Design review of a minibinder against a CheW-like domain-containing protein from Micromonosporaceae

Target sequence, possibly one domain of the protein: MDRELIFSVGELLCALPLGDVVETIRPLPVQAVADSADALLGVAVIRGQAVPVLDTARLLGVPAPPAERFITTRAAVAFATGPVLGVRDVASGAALPLTPALGAGAARVVTAVGVLDARPLLFVRSDGGVHVAAA

Starting binder, 81 residues: MLTPEERAERRAEELKKELVELLREVFREQKARGVEDEELEILFKGLVYVFLFDNGVYLARGKVEALGRELFRRVKREEEQ

A model of the two together, with the target as the first chain:
């Protein structure tokens, strides 16, 4: 069993490994960055550090209302998301890991797909898959 | 002239053949592991989201889920013949 932070992005259900989550906070002011990646909202100051804030709905290609939470991770990014729904235990073998054949993107955001409460559950990489290493 | 949504739907249709092949392999693996049809259909919906996203195709949720159901039924029928 792996503990996962469950949150929504529009109508999608998503998970981040709880051990990678630093905190969940209300949105803070974000300074937009010119010519940035499409999914980067900008930079916010969180606990005195400049933190890139990712538009998770844009990362996942879905429409969503304005973010209700910022989820910060140990990869030093923040995800702008819908509501945090809680922590759930998810069986380690229940998620289907994504193979290269299913997605050949240079920086894959979703690492696995599972099922929770009769809904698809998308497991998201704690660094958002869009860090500069892919450039 | 196609709207962005119509272009996305056209692209999804063009990718369907490749998606079916990938989903057929998933079907075989998951059925061998004893996964029930209801759960596997939901997994297909999730896989369709990821596949389309990775190919730069963005469809409305209802259309993605309808495609997932369609492809599950097609693959199930073909594999159980």
């Amino acid at each position: 069993m792996d503990r996962e932070l469950i949150f929504s992005v529009g109508e999608l259900l998503c998970a981040l490994p709880l051990g990678d989550v630093v905190e969940t906070i209300r949105p803070l002011p974000v300074q937009a960055v010119a010519d940035s990646a499409d999914a980067l909202l900008g930079v916010a100051v969180i606990r005195g550090q400049a933190v890139p804030v990712l538009d998770t709905a844009r990362l996942l290609g879905v429409p969503a209302p304005p973010a209700e939470r910022f989820i910060t991770t140990r990869a030093a990014v923040a995800f702008a998301t819908g509501p945090v729904l809680g922590v759930r235990d998810v069986a380690s073998g229940a998620a289907l890991p994504l193979t290269p054949a299913l997605g050949a993107g240079a920086a894959r955001v979703v690492t696995a797909v599972g099922v929770l409460d009769a809904r698809p559950l998308l497991f998201v990489r704690s660094d958002g898959g869009v860090h500069v290493a892919a450039a | 002239m196609l709207t962005p949504e119509e272009r996305a739907e056209r692209r999804a249709e063009e990718l369907k053949k490749e998606l079916v092949e990938l989903l057929r392999e998933v079907f075989r693996e998951q059925k061998a592991r004893g996964v029930e049809d209801e759960e596997l259909e939901i997994l297909f919906k999730g896989l369709v989201y990821v596949f389309l996203f990775d190919n730069g195709v963005y469809l409305a949720r209802g259309k993605v889920e309808a495609l997932g159901r369609e492809l599950f039924r097609r693959v199930k029928r073909e594999e159980e013949q």

The site was largely hydrophobic. The binder's second helix lay across the target's strand residues Leu12, Val113 and Val115 and reached Leu60, while its first helix met the target's Leu96 and Leu102. Nothing was measured in a laboratory: every structure and effect here was computed.

The first mutant changed binder valine 26, which rested against the target's Leu96, to alanine. Predicted binding came out weaker than for the start, which remained the working design. No reliable pose emerged, but alanine was probably too short to cover that leucine.

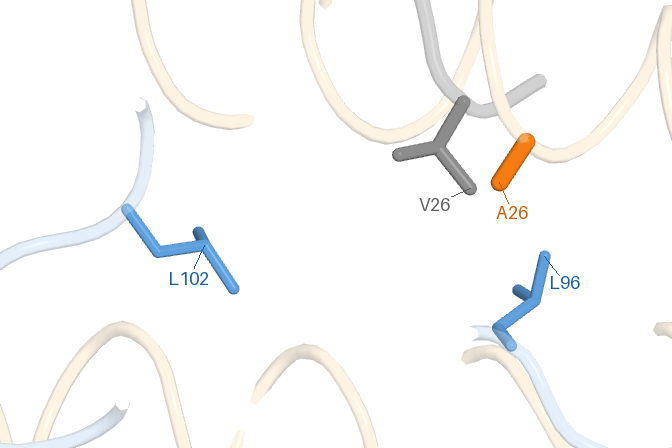
Valine 26 to alanine near target Leu96 and Leu102, with the old side chain gray, the new one orange and target residues blue. Only one of the repeated predictions is pictured each time, with dashes for its possible hydrogen bonds; only those that persist from model to model count as bonds in the text.

The next mutant combined isoleucine 42 to methionine with phenylalanine 51 to isoleucine. Ile42 had sat against the target's Val115, Ala118, Arg119 and Pro120, while Phe51 grazed its Leu102. In the model, the pair made the binder less sticky. The binder could not be placed with confidence, and this mutant alone could not divide the blame.

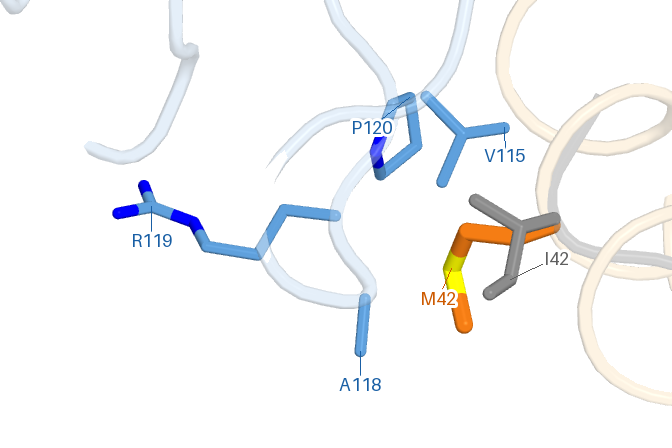
Isoleucine 42 to methionine beside target Val115, Ala118, Arg119 and Pro120.

Binder lysine 45, which only brushed the target's Pro120, was changed to valine. This mutant was expected to track the working design closely and was not kept. Valine made fuller contact with the proline, to no evident benefit.

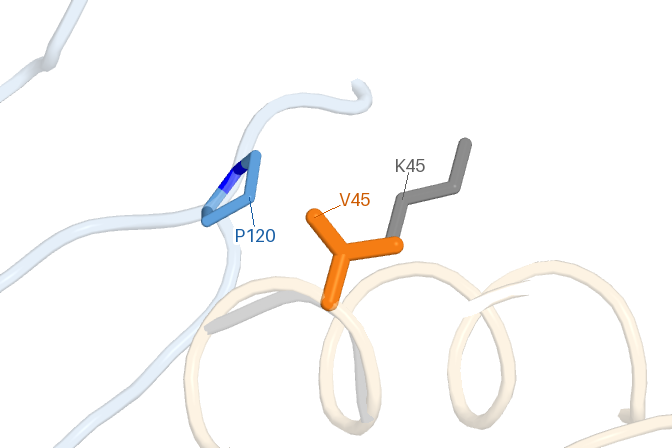
Lysine 45 to valine beside target Pro120.

Isoleucine 42 to methionine was then made alone, at the binder's contact with target Val115 and Ala118 through Pro120. The prediction was that it weakened binding, and no dependable pose was found. A compact, branched side chain may suit this patch better than a long, flexible one.

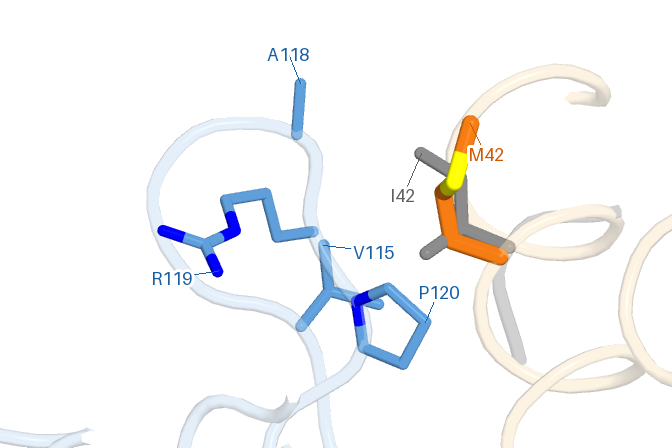
Isoleucine 42 to methionine among target Val115, Ala118, Arg119 and Pro120.

Leucine 22 to alanine came together with tyrosine 49 to phenylalanine. Leu22 had touched the target's Leu102, and Tyr49 its Leu12. Computed binding came out far stronger, and this became the working design. Ala22 nestled against target Ala101 and Leu102, Phe49 met target Leu12, Val62 and Leu122, and binder Val50 gained target Val113. A smaller residue at 22 may have let the helices settle closer, and phenylalanine suited its nonpolar neighbors, but the two effects were not separated.

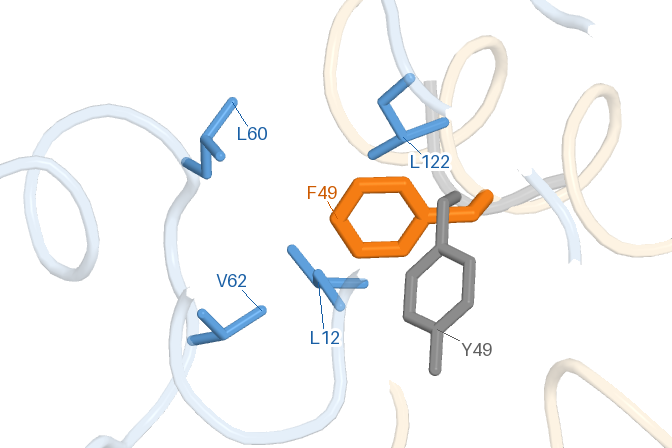
Tyrosine 49 to phenylalanine near target Leu12, Leu60, Val62 and Leu122.

Phenylalanine 49 to valine was paired with phenylalanine 53 to tryptophan. The first ring had contacted target Leu12, Val62 and Leu122, the second Leu59 and Leu60. The modelled binder became far less sticky and had no trustworthy pose. Valine may have left a cavity, tryptophan may have crowded the target, or both.

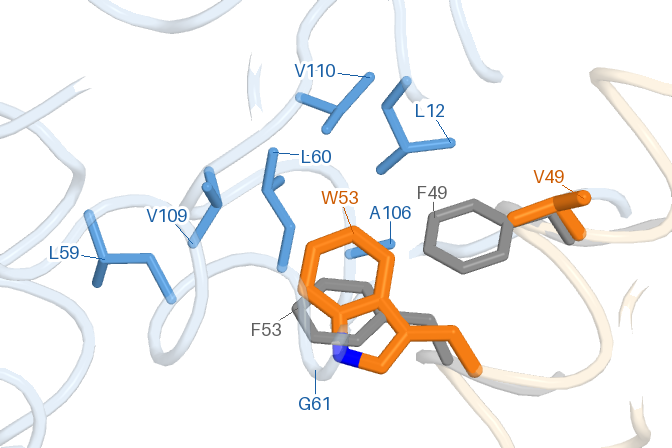
Phenylalanine 49 to valine and phenylalanine 53 to tryptophan near target Leu12, Leu59, Leu60 and Val109.

Another mutant joined alanine 22 to glycine with phenylalanine 51 to leucine. Both old residues had touched target Leu102, and Ala22 also Ala101. It was predicted to underperform the working design. Gly22 scarcely reached its partners, although Leu51 met target Leu102 and Ala104 and contacts appeared elsewhere. Glycine's tendency to loosen a helix, or the missing aromatic ring, could have outweighed those gains.

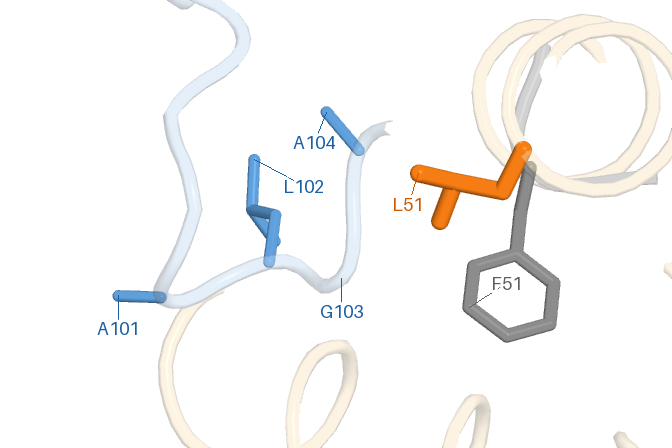
Phenylalanine 51 to leucine beside target Ala101 through Ala104.

Binder alanine 22, lying against target Ala101 and Leu102, was next changed to tyrosine. The model indicated that this greatly weakened binding. Tyrosine lost both partners and only skimmed target Leu96, Leu98 and Thr99, suggesting that the space was too tight for a ring.

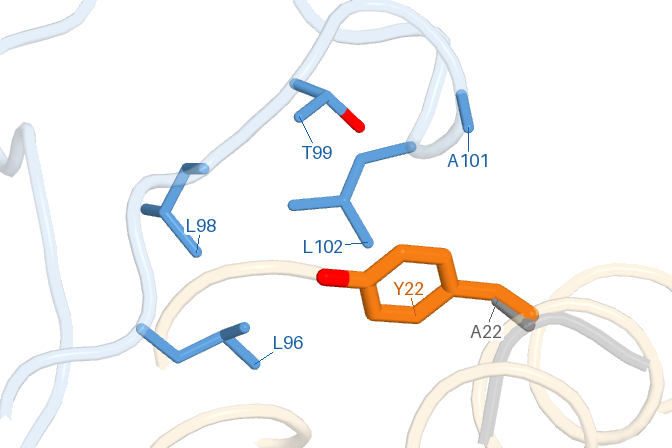
Alanine 22 to tyrosine near target Leu96, Leu98, Thr99, Ala101 and Leu102.

Binder glutamine 30, in faint contact with target Leu96, was changed to tryptophan. Predicted binding came out weaker than for the working design. The ring spread over target Ala94, Ala95 and Leu96, so the contacts did not explain the loss.

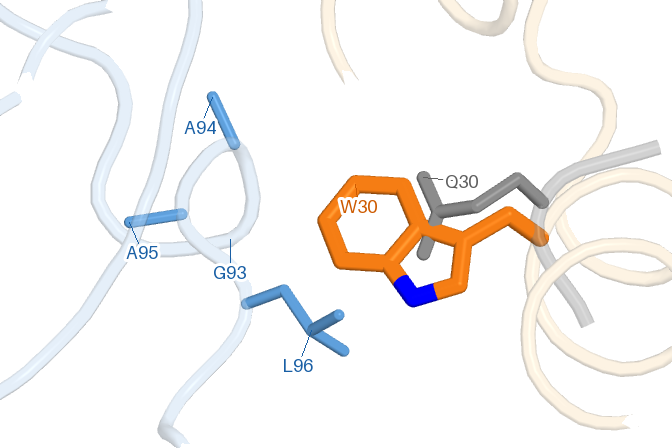
Glutamine 30 to tryptophan beside target Gly93 through Leu96.

Isoleucine 42 to tyrosine again altered the binder residue facing target Val115, Ala118, Arg119 and Pro120. In the calculation, it left the binder less sticky. Tyrosine kept the first two partners and lost the others, while binder Asp54 gained hydrogen bonds to the backbone of target Gly105 and Ala106. Like methionine, the ring probably matched the patch less well than isoleucine.

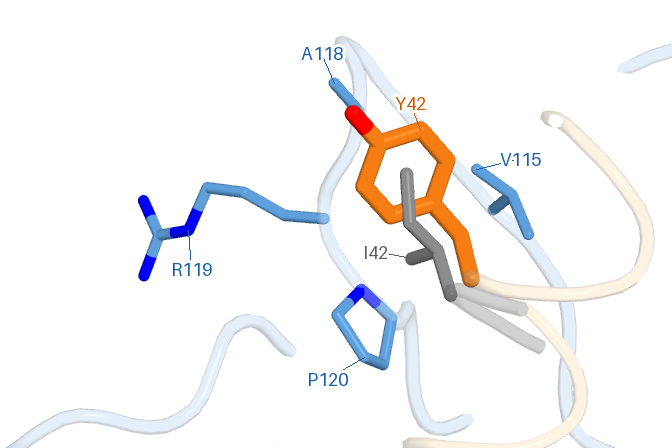
Isoleucine 42 to tyrosine beside target Val115, Ala118, Arg119 and Pro120.

Binder asparagine 55, which had no lasting contact with the target, was changed to arginine. The mutant was expected to outbind the working design by a wide margin, and replaced it. Arg55 hydrogen-bonded to the backbone of target Ala101 and Leu102, probably because it was long enough to reach their carbonyl oxygens. Binder Leu47 gained target Leu102 as Ala22 lost it, binder Phe53 reached target Ala106, and binder Asp54 bonded to the backbone of target Gly105.

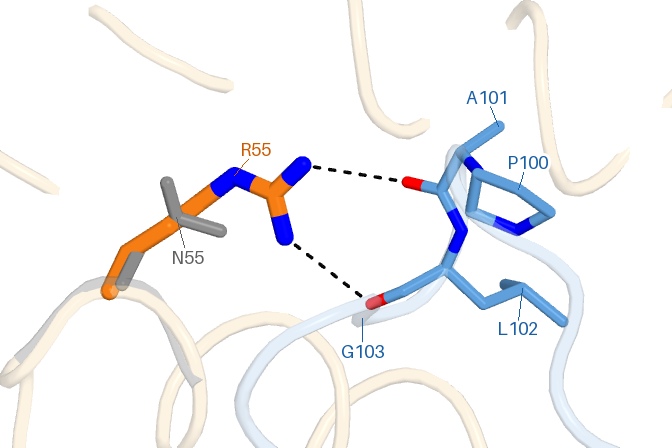
Asparagine 55 to arginine near target Pro100 through Gly103.

Binder lysine 17, also without a steady partner on the target, was changed to proline. The prediction was that binding stayed about the same, and the mutation was not kept. Proline made no stable contact either, and any strain in the first helix apparently spared the interface.

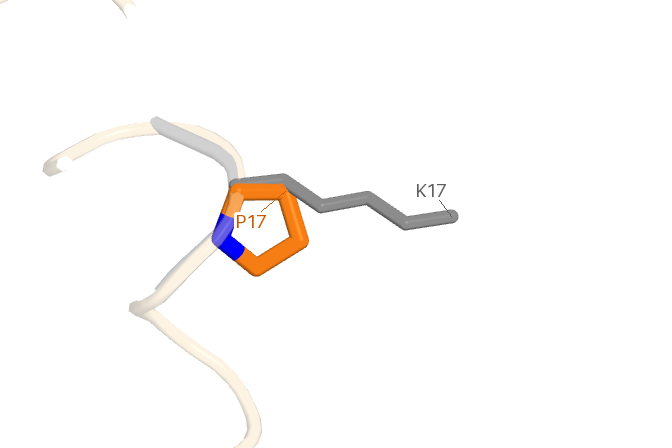
Lysine 17 to proline, with no target residue close enough to draw.

Arginine 55 to glutamine was combined with arginine 61 to tyrosine. Arg55 had bonded to the target backbone at Ala101 and Leu102, and Arg61 had formed a salt bridge with target Glu11. Computed binding came out about equal, so the working design stood. Gln55 lost the bonds, while Tyr61 lay against target Glu11 and Leu12. A loss at one position may have offset a gain at the other.

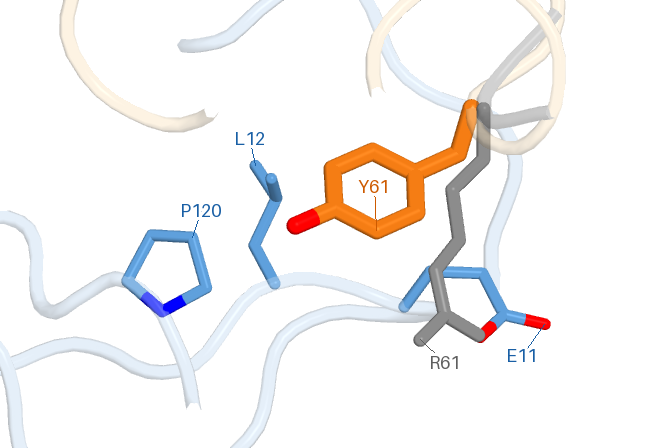
Arginine 61 to tyrosine near target Glu11, Leu12 and Pro120.

Lysine 45 to glutamine accompanied tyrosine 58 to asparagine. Lys45 had grazed target Pro120, and Tyr58 had rested on target Gly61. The modelled binder was no more or less sticky, and neither mutation was kept. Both new residues touched those partners lightly, binder Ala22 shifted from target Ala101 to Leu102, and binder Val50 lost target Val113. Both mutated positions appeared peripheral.

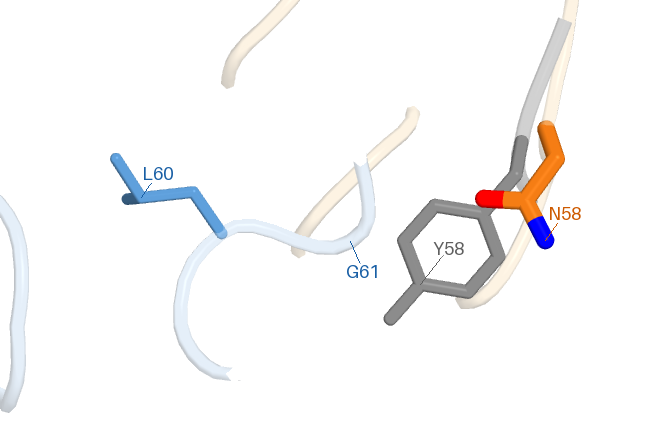
Tyrosine 58 to asparagine beside target Leu60 and Gly61.

Binder arginine 55, bonded to the backbone of target Ala101 and Leu102, was changed to threonine. This mutant was predicted to fall far short of the working design. Thr55 made no steady contact, and binder Ala22, Leu47 and Asp54 lost their packing against target Ala101, Leu102 and Ala106, respectively. Arginine's reach probably anchored this stretch, which would fit Tyr61 having compensated for the earlier glutamine.

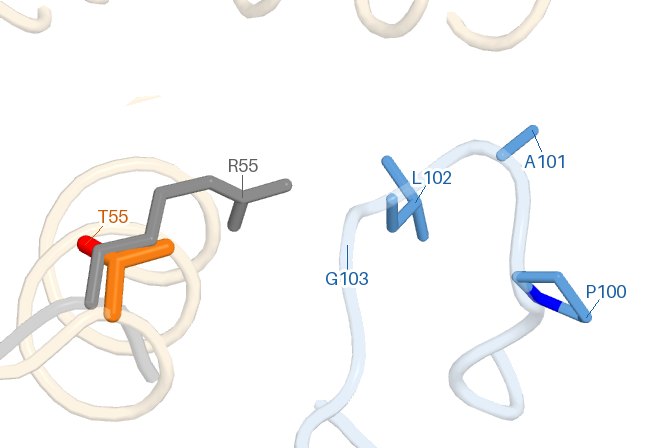
Arginine 55 to threonine near target Pro100 through Gly103.

Binder arginine 61, the salt-bridge partner of target Glu11, was changed to methionine. The model indicated that this strengthened binding, and the mutant became the working design. Met61 lay against target Glu11 and Leu12, while binder Ala22 lost target Ala101. Covering the leucine, as tyrosine had also done, was plausibly worth more than a salt bridge competing with water.

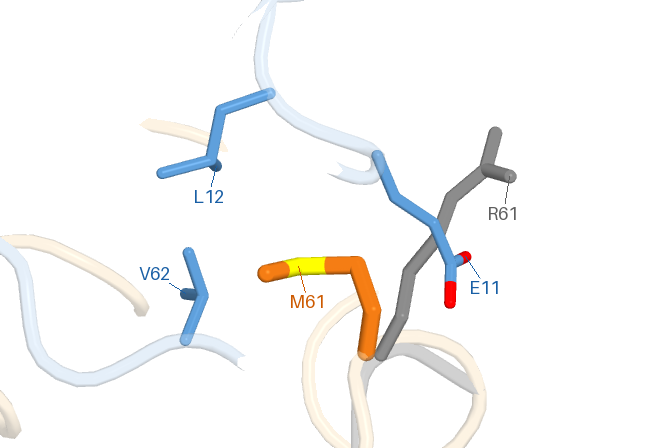
Arginine 61 to methionine near target Glu11, Leu12 and Val62.

Binder phenylalanine 49, set among target Leu12, Val62 and Leu122, was changed back to tyrosine. Predicted binding came out about equal, and phenylalanine stayed. Tyrosine traded the Val62 contact for a hydrogen bond to the backbone of target Leu60. This hinted that alanine 22 drove much of the earlier paired gain, although the background had since changed.

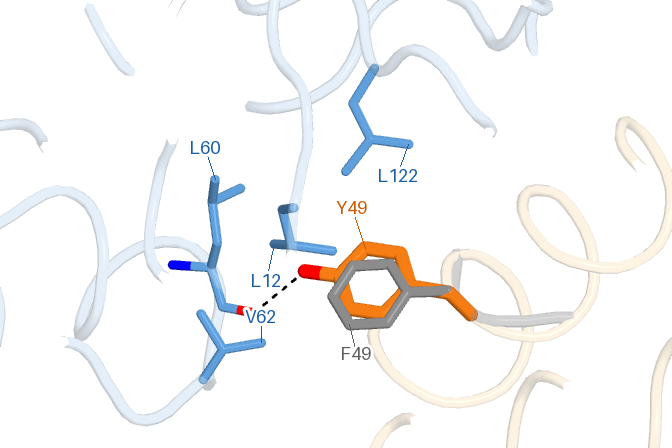
Phenylalanine 49 to tyrosine near target Leu12, Leu60, Val62 and Leu122.

The best design carried leucine 22 to alanine, tyrosine 49 to phenylalanine, asparagine 55 to arginine and arginine 61 to methionine. It was predicted to bind far better than the start, with a confidently modelled interface.

Final sequence: MLTPEERAERRAEELKKELVEALREVFREQKARGVEDEELEILFKGLVFVFLFDRGVYLAMGKVEALGRELFRRVKREEEQ

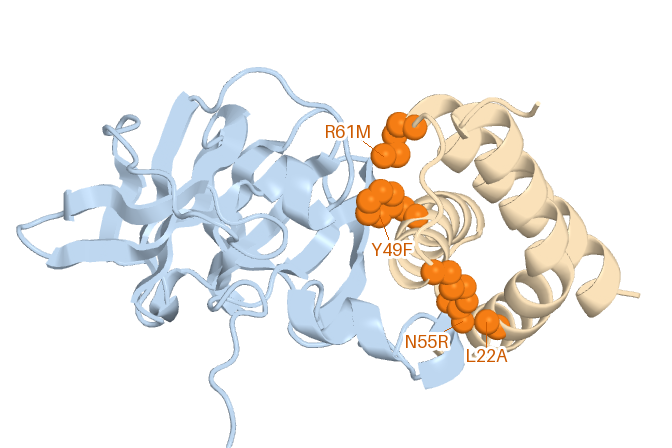
The final complex, with the target pale blue, the binder pale orange and side chains that differ from the start as orange spheres.

The predictions favored a hydrophobic face on the binder's second helix, with branched Ile42 against target Val115 and Pro120, and phenylalanine or tyrosine at 49 against target Leu12 and Leu122. Binder Leu43, Leu47, Val50, Phe51 and Phe53 completed that face, though none was mutated alone. On the first helix, they favored valine at 26 to cover target Leu96 and a small alanine at 22. Polar anchoring came from the long Arg55 bonding to the target backbone, alongside the binder's untested Arg33 and Asp54, while position 61 did best with nonpolar methionine reaching target Leu12.

They argued against bulky rings at binder positions 22 and 30, methionine or tyrosine at 42, and short side chains at 26 or 55. Valine 49 with tryptophan 53, and glycine 22 with leucine 51, were disfavored as pairs. The mutations tried at 17, 45 and 58 made little predicted difference, and extra contacts alone did not ensure a better design.